# Mutating a minibinder against the Smg homolog

The target is the protein Smg homolog from Gammaproteobacteria: MKENVLDILMYLFEHCLDSDNGAMPDEKALRDHLDSAGFHNQEVDKAFNWLEDLSNARESGFSRPVSGRSIRVYGSQEVAKMDAECRGFIMFLEQAGVLDPEARELVIDRAMALETEEIDLPQLKWVILMVLFNQPGHEAAYAWMEDLIFDEISDHLH

The starting design is a 79-residue minibinder: PNYEEILIKEKEGYLRVKLDDYYVELFFTEIFNRYQLDIEDEDGNVYTKLLPPNLDYDEAIDEMYEVFEDFVEYIEEQQ

In silico complex, binder last:
Amino acid sequence: MKENVLDILMYLFEHCLDSDNGAMPDEKALRDHLDSAGFHNQEVDKAFNWLEDLSNARESGFSRPVSGRSIRVYGSQEVAKMDAECRGFIMFLEQAGVLDPEARELVIDRAMALETEEIDLPQLKWVILMVLFNQPGHEAAYAWMEDLIFDEISDHLH
Amino acid sequence: PNYEEILIKEKEGYLRVKLDDYYVELFFTEIFNRYQLDIEDEDGNVYTKLLPPNLDYDEAIDEMYEVFEDFVEYIEEQQ
Repeated sequence: MKENVLDILMYLFEHCLDSDNGAMPDEKALRDHLDSAGFHNQEVDKAFNWLEDLSNARESGFSRPVSGRSIRVYGSQEVAKMDAECRGFIMFLEQAGVLDPEARELVIDRAMALETEEIDLPQLKWVILMVLFNQPGHEAAYAWMEDLIFDEISDHLH
Repeated sequence: PNYEEILIKEKEGYLRVKLDDYYVELFFTEIFNRYQLDIEDEDGNVYTKLLPPNLDYDEAIDEMYEVFEDFVEYIEEQQ
């Protein structure tokens, strides 16, 4: 039903990363905060493993240049996870220059790593935001995605 | 073109056809205000493309065939 990893990530963004002049809390502080909020240790472990795998994938890097003839065919398992609207949004962001091919593949990889059977468009937007977060060379793309997502969140909160 | 074509379904702003071994689906997306094209092979893999904005339905169909021919050419070059 609910996506516990994404729920934890969204909670962290809303309560731990929204402090403009605050330092980012270390992992122990984040875990204590999540425990106080009622998240189970097993799901917290999964969320931090997901973040660690993201960090490791970034460090491995995709250094190969991509030709103008590159094409992305979504595999059947990816199609089961991401419906036509989600796939269209990824293509839209690539056409707009928000995602380069390396970032696109990381977004798909991180979406596939979530345990839920399907993701919806709001959930995909959060995965994209996480992939772009604090990455050299992606600052403008992150700012654009952050504005898009937080405008939607602000409307719901007000 | 030498590919076999079978119309499966057509309605306002929507087309599904079989071209050779591929299922090709064209539909209007309200979120992006443009047509989206999905090309599915026999194994369920899908190539997805958003078509240029401001195409009407007939123009989107023309673009669909052009994109399909480019896709097939790309796939054949990978073999």

All structures and binding outcomes here come from computation, and none has been measured.

The site combines a target loop, Arg69 to Gly75, with a helical surface that includes Arg87, Gly88, Met91 and Phe92. The binder's fifth strand runs across both, pairing its Val46 backbone with that of target Tyr74. Binder Phe32 rests on target Gly88, Phe89 and Phe92, while the binder's helix meets target Ile71. Each design is made from, and compared with, the best so far, called the incumbent.

## p.Phe71Val

Phe71, in the binder's helix, rests against target Ile71. Replacing it with valine gives a poorer predicted binder. Valine only grazes Ile71, and although the fifth strand gains contacts with the target loop, binder Asn45 and Tyr74 each lose an interaction. The smaller side chain probably covers Ile71 too thinly.

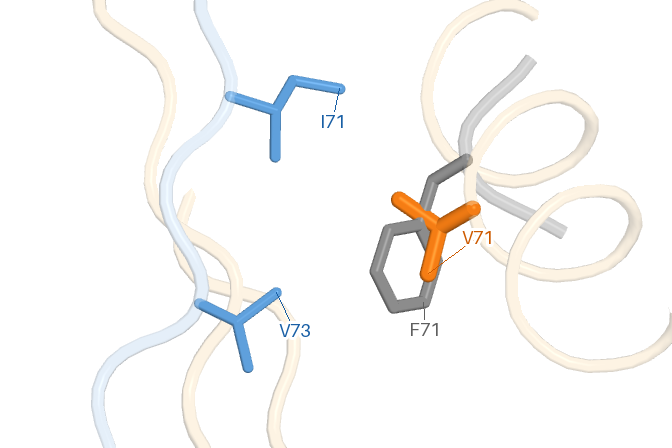
The p.Phe71Val mutation is shown with the old side chain in gray, the new one in orange, and target Ile71 and Val73 in blue. Dashes in these pictures mark polar contacts in a single prediction; the text goes by what most predictions agree on, which may be fewer bonds.

## p.Leu50Gln

Binder Leu50, on the fifth strand, touches target Met91 and Phe92, and its backbone hydrogen-bonds to Gln95. Glutamine here is strongly disfavored by the calculation. No reliable binding arrangement emerges, plausibly because a polar amide suits this greasy patch badly.

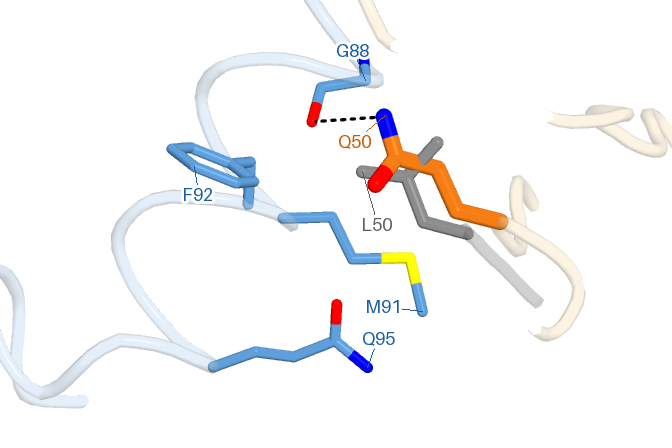
Target Gly88, Met91, Phe92 and Gln95 surround p.Leu50Gln.

## p.Asn45His

On the same strand, Asn45 lies against target Gly75 and hydrogen-bonds to the Ser76 backbone. The histidine design is a poorer predicted binder. It keeps the Gly75 contact without the hydrogen bond, and its rigid ring may sit awkwardly beside the target backbone.

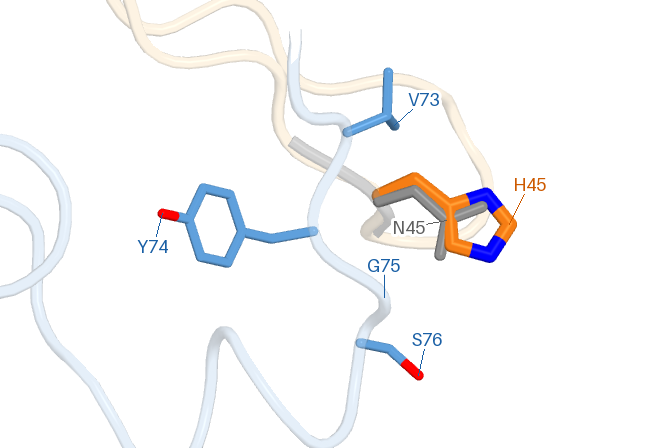
Target Val73 through Ser76 appear beside p.Asn45His.

## p.Leu50Tyr

Tyrosine replaces the binder leucine that meets target Met91 and Phe92. The calculation heavily disfavors this design and cannot place it with confidence. The ring may be too bulky for the space against the target helix.

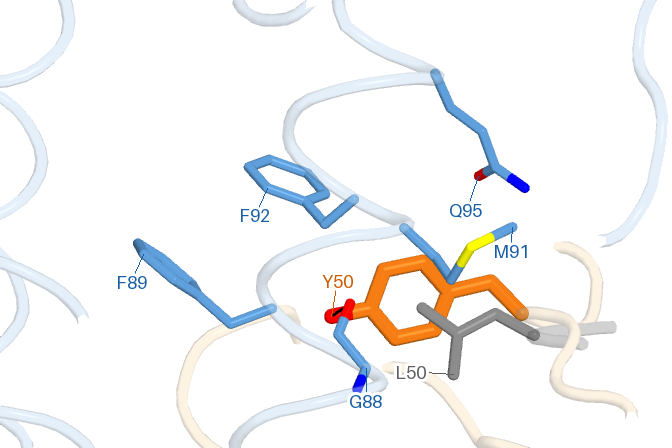
This view shows p.Leu50Tyr with target Gly88, Met91 and Phe92.

## p.Asn45Ile

Binder Asn45, next to target Gly75 and Ser76, becomes isoleucine. The result is a far poorer predicted binder, with no dependable pose. A branched, nonpolar side chain probably fits badly against this polar stretch of backbone.

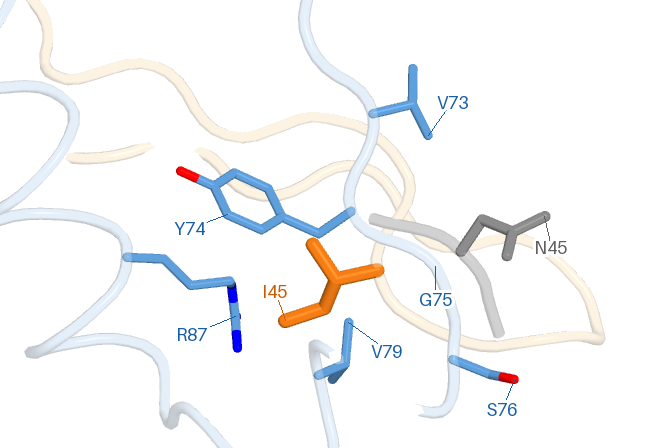
The p.Asn45Ile design is laid onto the incumbent's pose, near target Gly75 and Ser76.

## p.Tyr47Trp

Tyr47, on the binder's fifth strand, leans on target Ile71. Tryptophan in its place is strongly disfavored by the calculation. The complex becomes uncertain, so crowding by the larger ring is only a possible explanation.

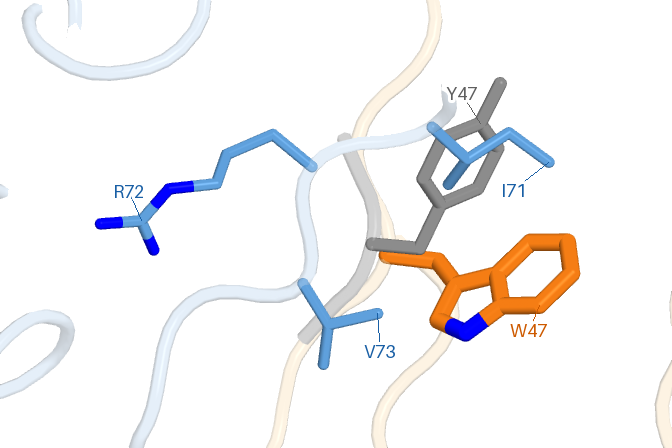
Target Ile71, Arg72 and Val73 accompany p.Tyr47Trp.

## p.Val17Leu

Val17, on the binder's second strand, has no lasting contact with the target. With leucine there, predicted binding is about the same. Leucine also stays clear of the target, and the incumbent stands.

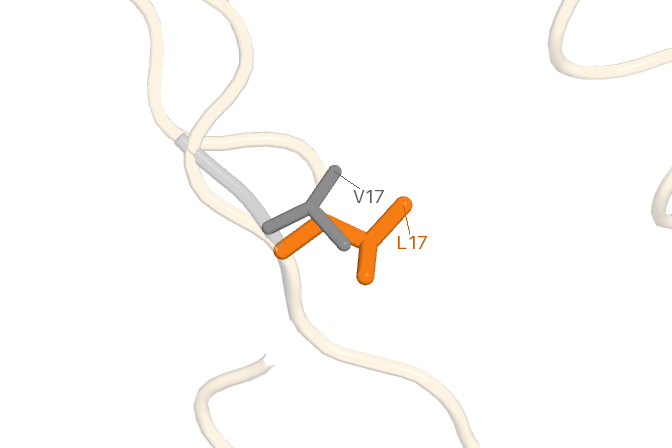
The p.Val17Leu site has no target residue close enough to draw.

## p.Asp21Glu

Asp21 sits in a binder loop with no steady target contact. Glutamate gives a better predicted binder, which becomes the incumbent. The longer acid makes no steady contact either, so the interface does not explain the gain.

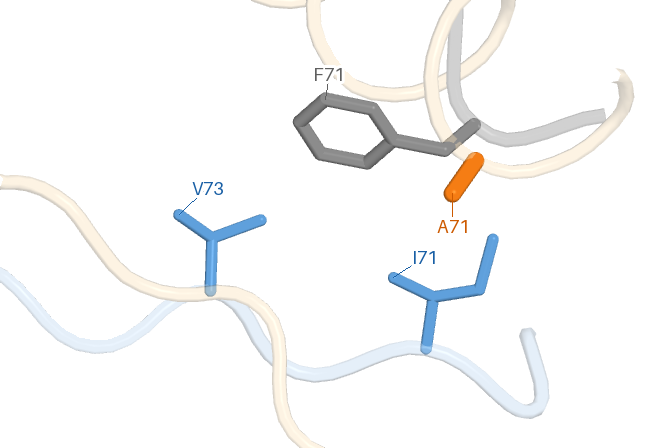
The p.Asp21Glu mutation appears with no target residue nearby.

## p.Ile75Tyr

Ile75, in the binder's helix, does not consistently reach the target. Tyrosine is favored by the calculation and is carried forward. It settles against target Val73, and binder Phe71 regains its contact with target Ile71, while binder Thr48 leaves target Tyr74. The longer side chain likely extends the hydrophobic cover over the loop.

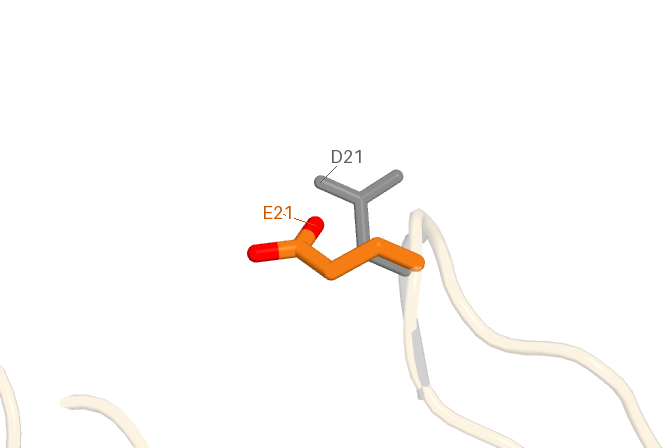
Target Val73 is drawn beside p.Ile75Tyr.

## p.Leu50Phe

In this incumbent, binder Leu50 contacts target Gly88 and Phe92. Phenylalanine makes a much poorer predicted binder. It touches both residues and Met91 too, but binder Thr48 stops packing against target Arg87. The ring may wedge the strand out of place despite its added contact.

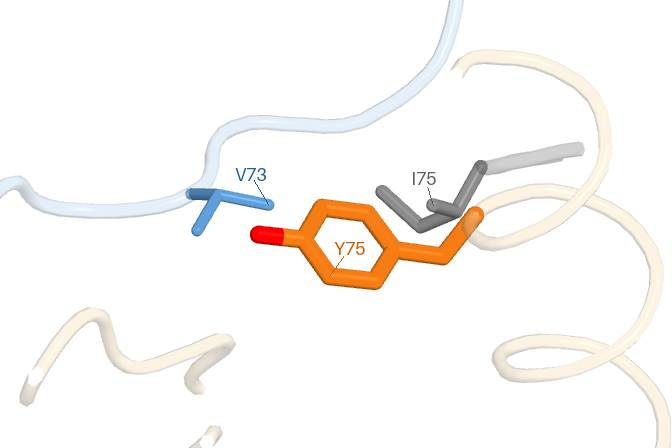
Target Gly88, Met91, Phe92 and Gln95 frame p.Leu50Phe.

## p.Tyr74Ser

The binder's own Tyr74, in its helix, lies against target Ile71. The calculation favors serine here, and this design becomes the incumbent. Serine still touches Ile71, and binder Gln78 gains a hydrogen bond to that residue's backbone. Removing the ring perhaps lets the helix approach the loop more closely.

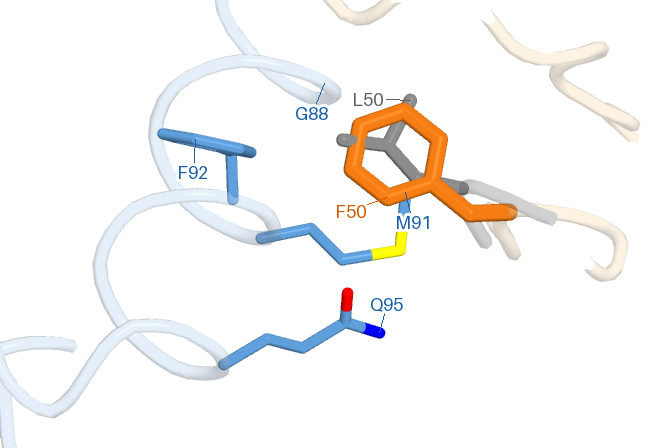
The p.Tyr74Ser mutation is shown with target Ser70 and Ile71.

## p.Leu50Tyr on the updated incumbent

Binder Leu50, now resting on target Phe92, again becomes tyrosine. This design is a far poorer predicted binder and has no trustworthy pose. The mutations carried forward apparently make no room for a ring here.

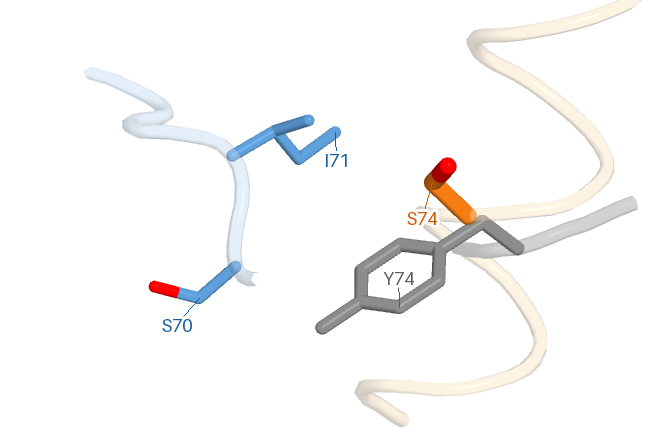
Target Gly88, Met91, Phe92 and Gln95 are drawn around p.Leu50Tyr.

## p.Ile31Tyr

Ile31, in a binder loop, just brushes target Glu85 and Leu121. Tyrosine is neither favored nor disfavored by the calculation, and is not kept. It lies against target Phe89 and Leu121 and hydrogen-bonds to Lys125. The cost of stripping water from these polar groups may offset the new contacts.

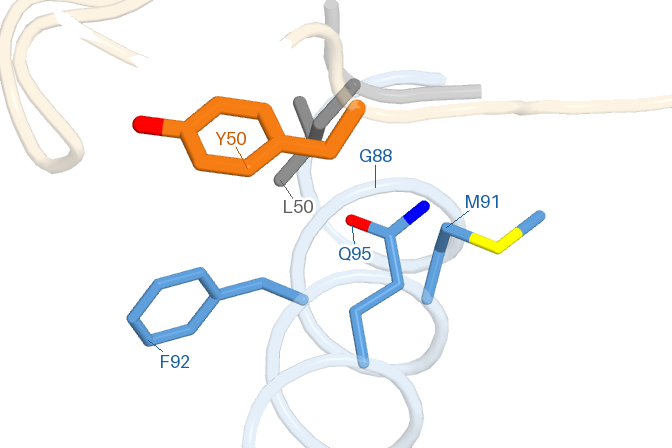
This view places p.Ile31Tyr among target Glu85, Phe89, Leu121 and Lys125.

## p.Asp38Ser

Asp38, on the binder's fourth strand, forms a salt bridge with target Arg87. Changing it to serine yields a poorer predicted binder. Serine hardly reaches the arginine, and binder Asn45 and Thr48 lose some packing. New contacts from binder Phe27 and Arg34 seem unable to make up for the missing charge pair.

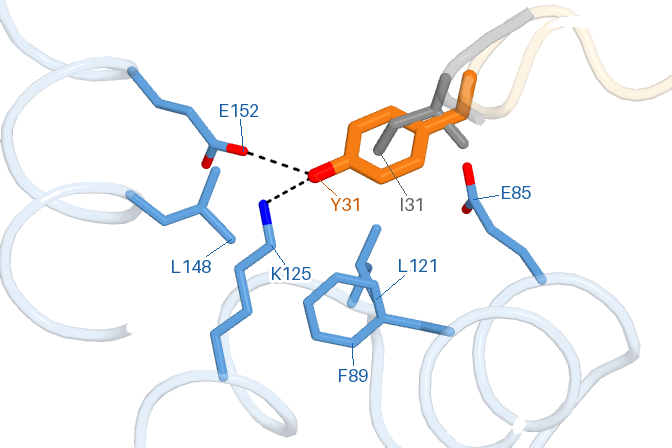
Target Ala84 and Arg87 appear with p.Asp38Ser.

## p.Asn45Tyr

Tyrosine takes the place of binder Asn45, which contacts target Gly75 and the Ser76 backbone. The calculation disfavors the change. The ring lies on target Val73 and Gly75 without the hydrogen bond, and binder Arg34 and Tyr75 add packing elsewhere. As with histidine, a rigid ring may be the difficulty.

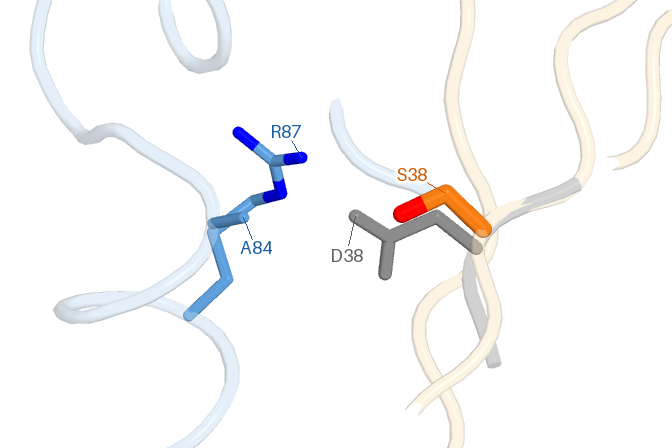
The p.Asn45Tyr mutation sits beside target Val73 through Ser76.

## p.Leu50Gln on the updated incumbent

Binder Leu50, in contact with target Phe92, again becomes glutamine. The design is a much poorer predicted binder. Glutamine touches target Gly88 and hydrogen-bonds to its backbone but leaves Phe92, while binder Asn45 and Thr48 lose packing. The polar bond is probably a poor trade for the hydrophobic fit.

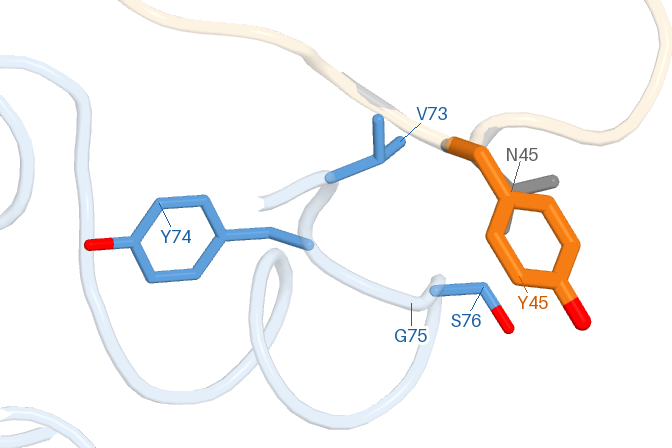
Target Gly88, Met91 and Phe92 are shown near p.Leu50Gln.

## p.Tyr75Arg

Binder Tyr75 covers target Val73. Arginine at this position is strongly disfavored by the calculation. It finds no stable partner, and binder Gln78 loses its hydrogen bond to target Ile71. This suggests that the tyrosine ring helps hold the end of the helix against the loop.

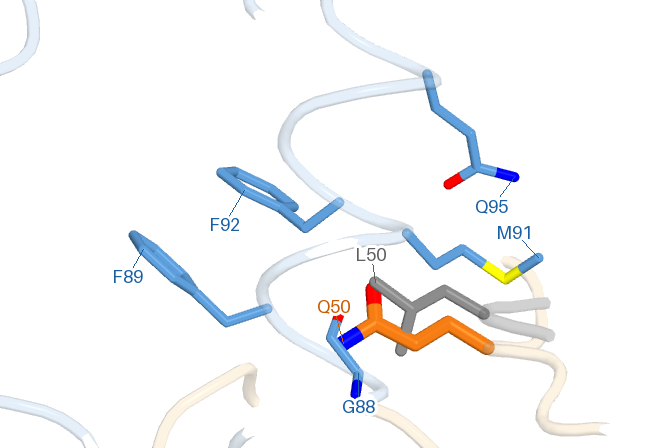
Target Ile71 and Val73 are drawn with p.Tyr75Arg.

## p.Asn45Arg

Arginine replaces binder Asn45, the neighbor of target Gly75 and Ser76. Predicted binding is essentially unchanged, so the incumbent stays. Arginine only skims target Val73, Tyr74 and Gly75. Binder Arg34 gains a hydrogen bond to target Gln95, and binder Leu50 takes over from Thr48 against target Met91. The Ser76 bond thus seems dispensable, perhaps when a flexible polar side chain can turn toward water.

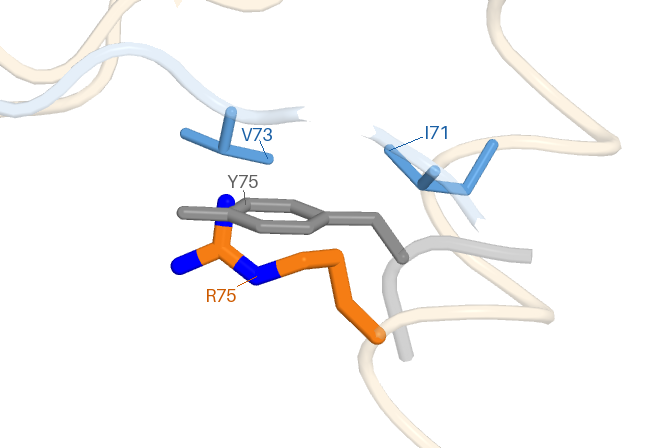
Target Val73 through Ser76 accompany p.Asn45Arg.

## The final design

The best design is p.Asp21Glu + p.Tyr74Ser + p.Ile75Tyr: PNYEEILIKEKEGYLRVKLDEYYVELFFTEIFNRYQLDIEDEDGNVYTKLLPPNLDYDEAIDEMYEVFEDFVESYEEQQ

It is a far better predicted binder than the starting design, and its interface is modelled with confidence.

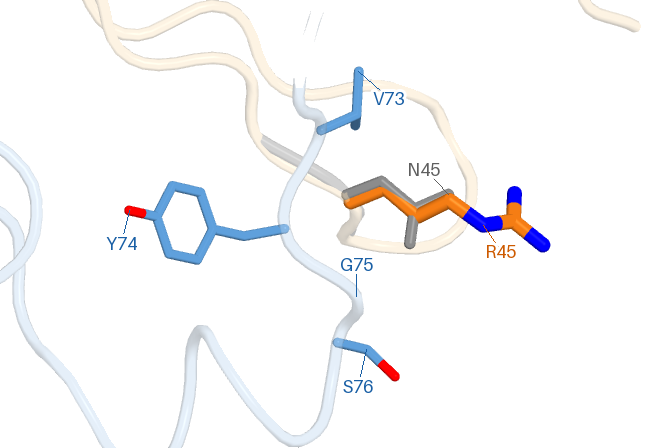

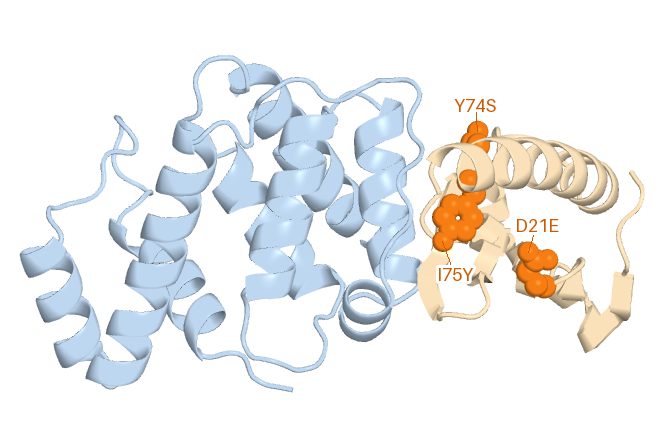

The final complex shows the target in pale blue and the binder in pale orange, with the mutated side chains as orange spheres.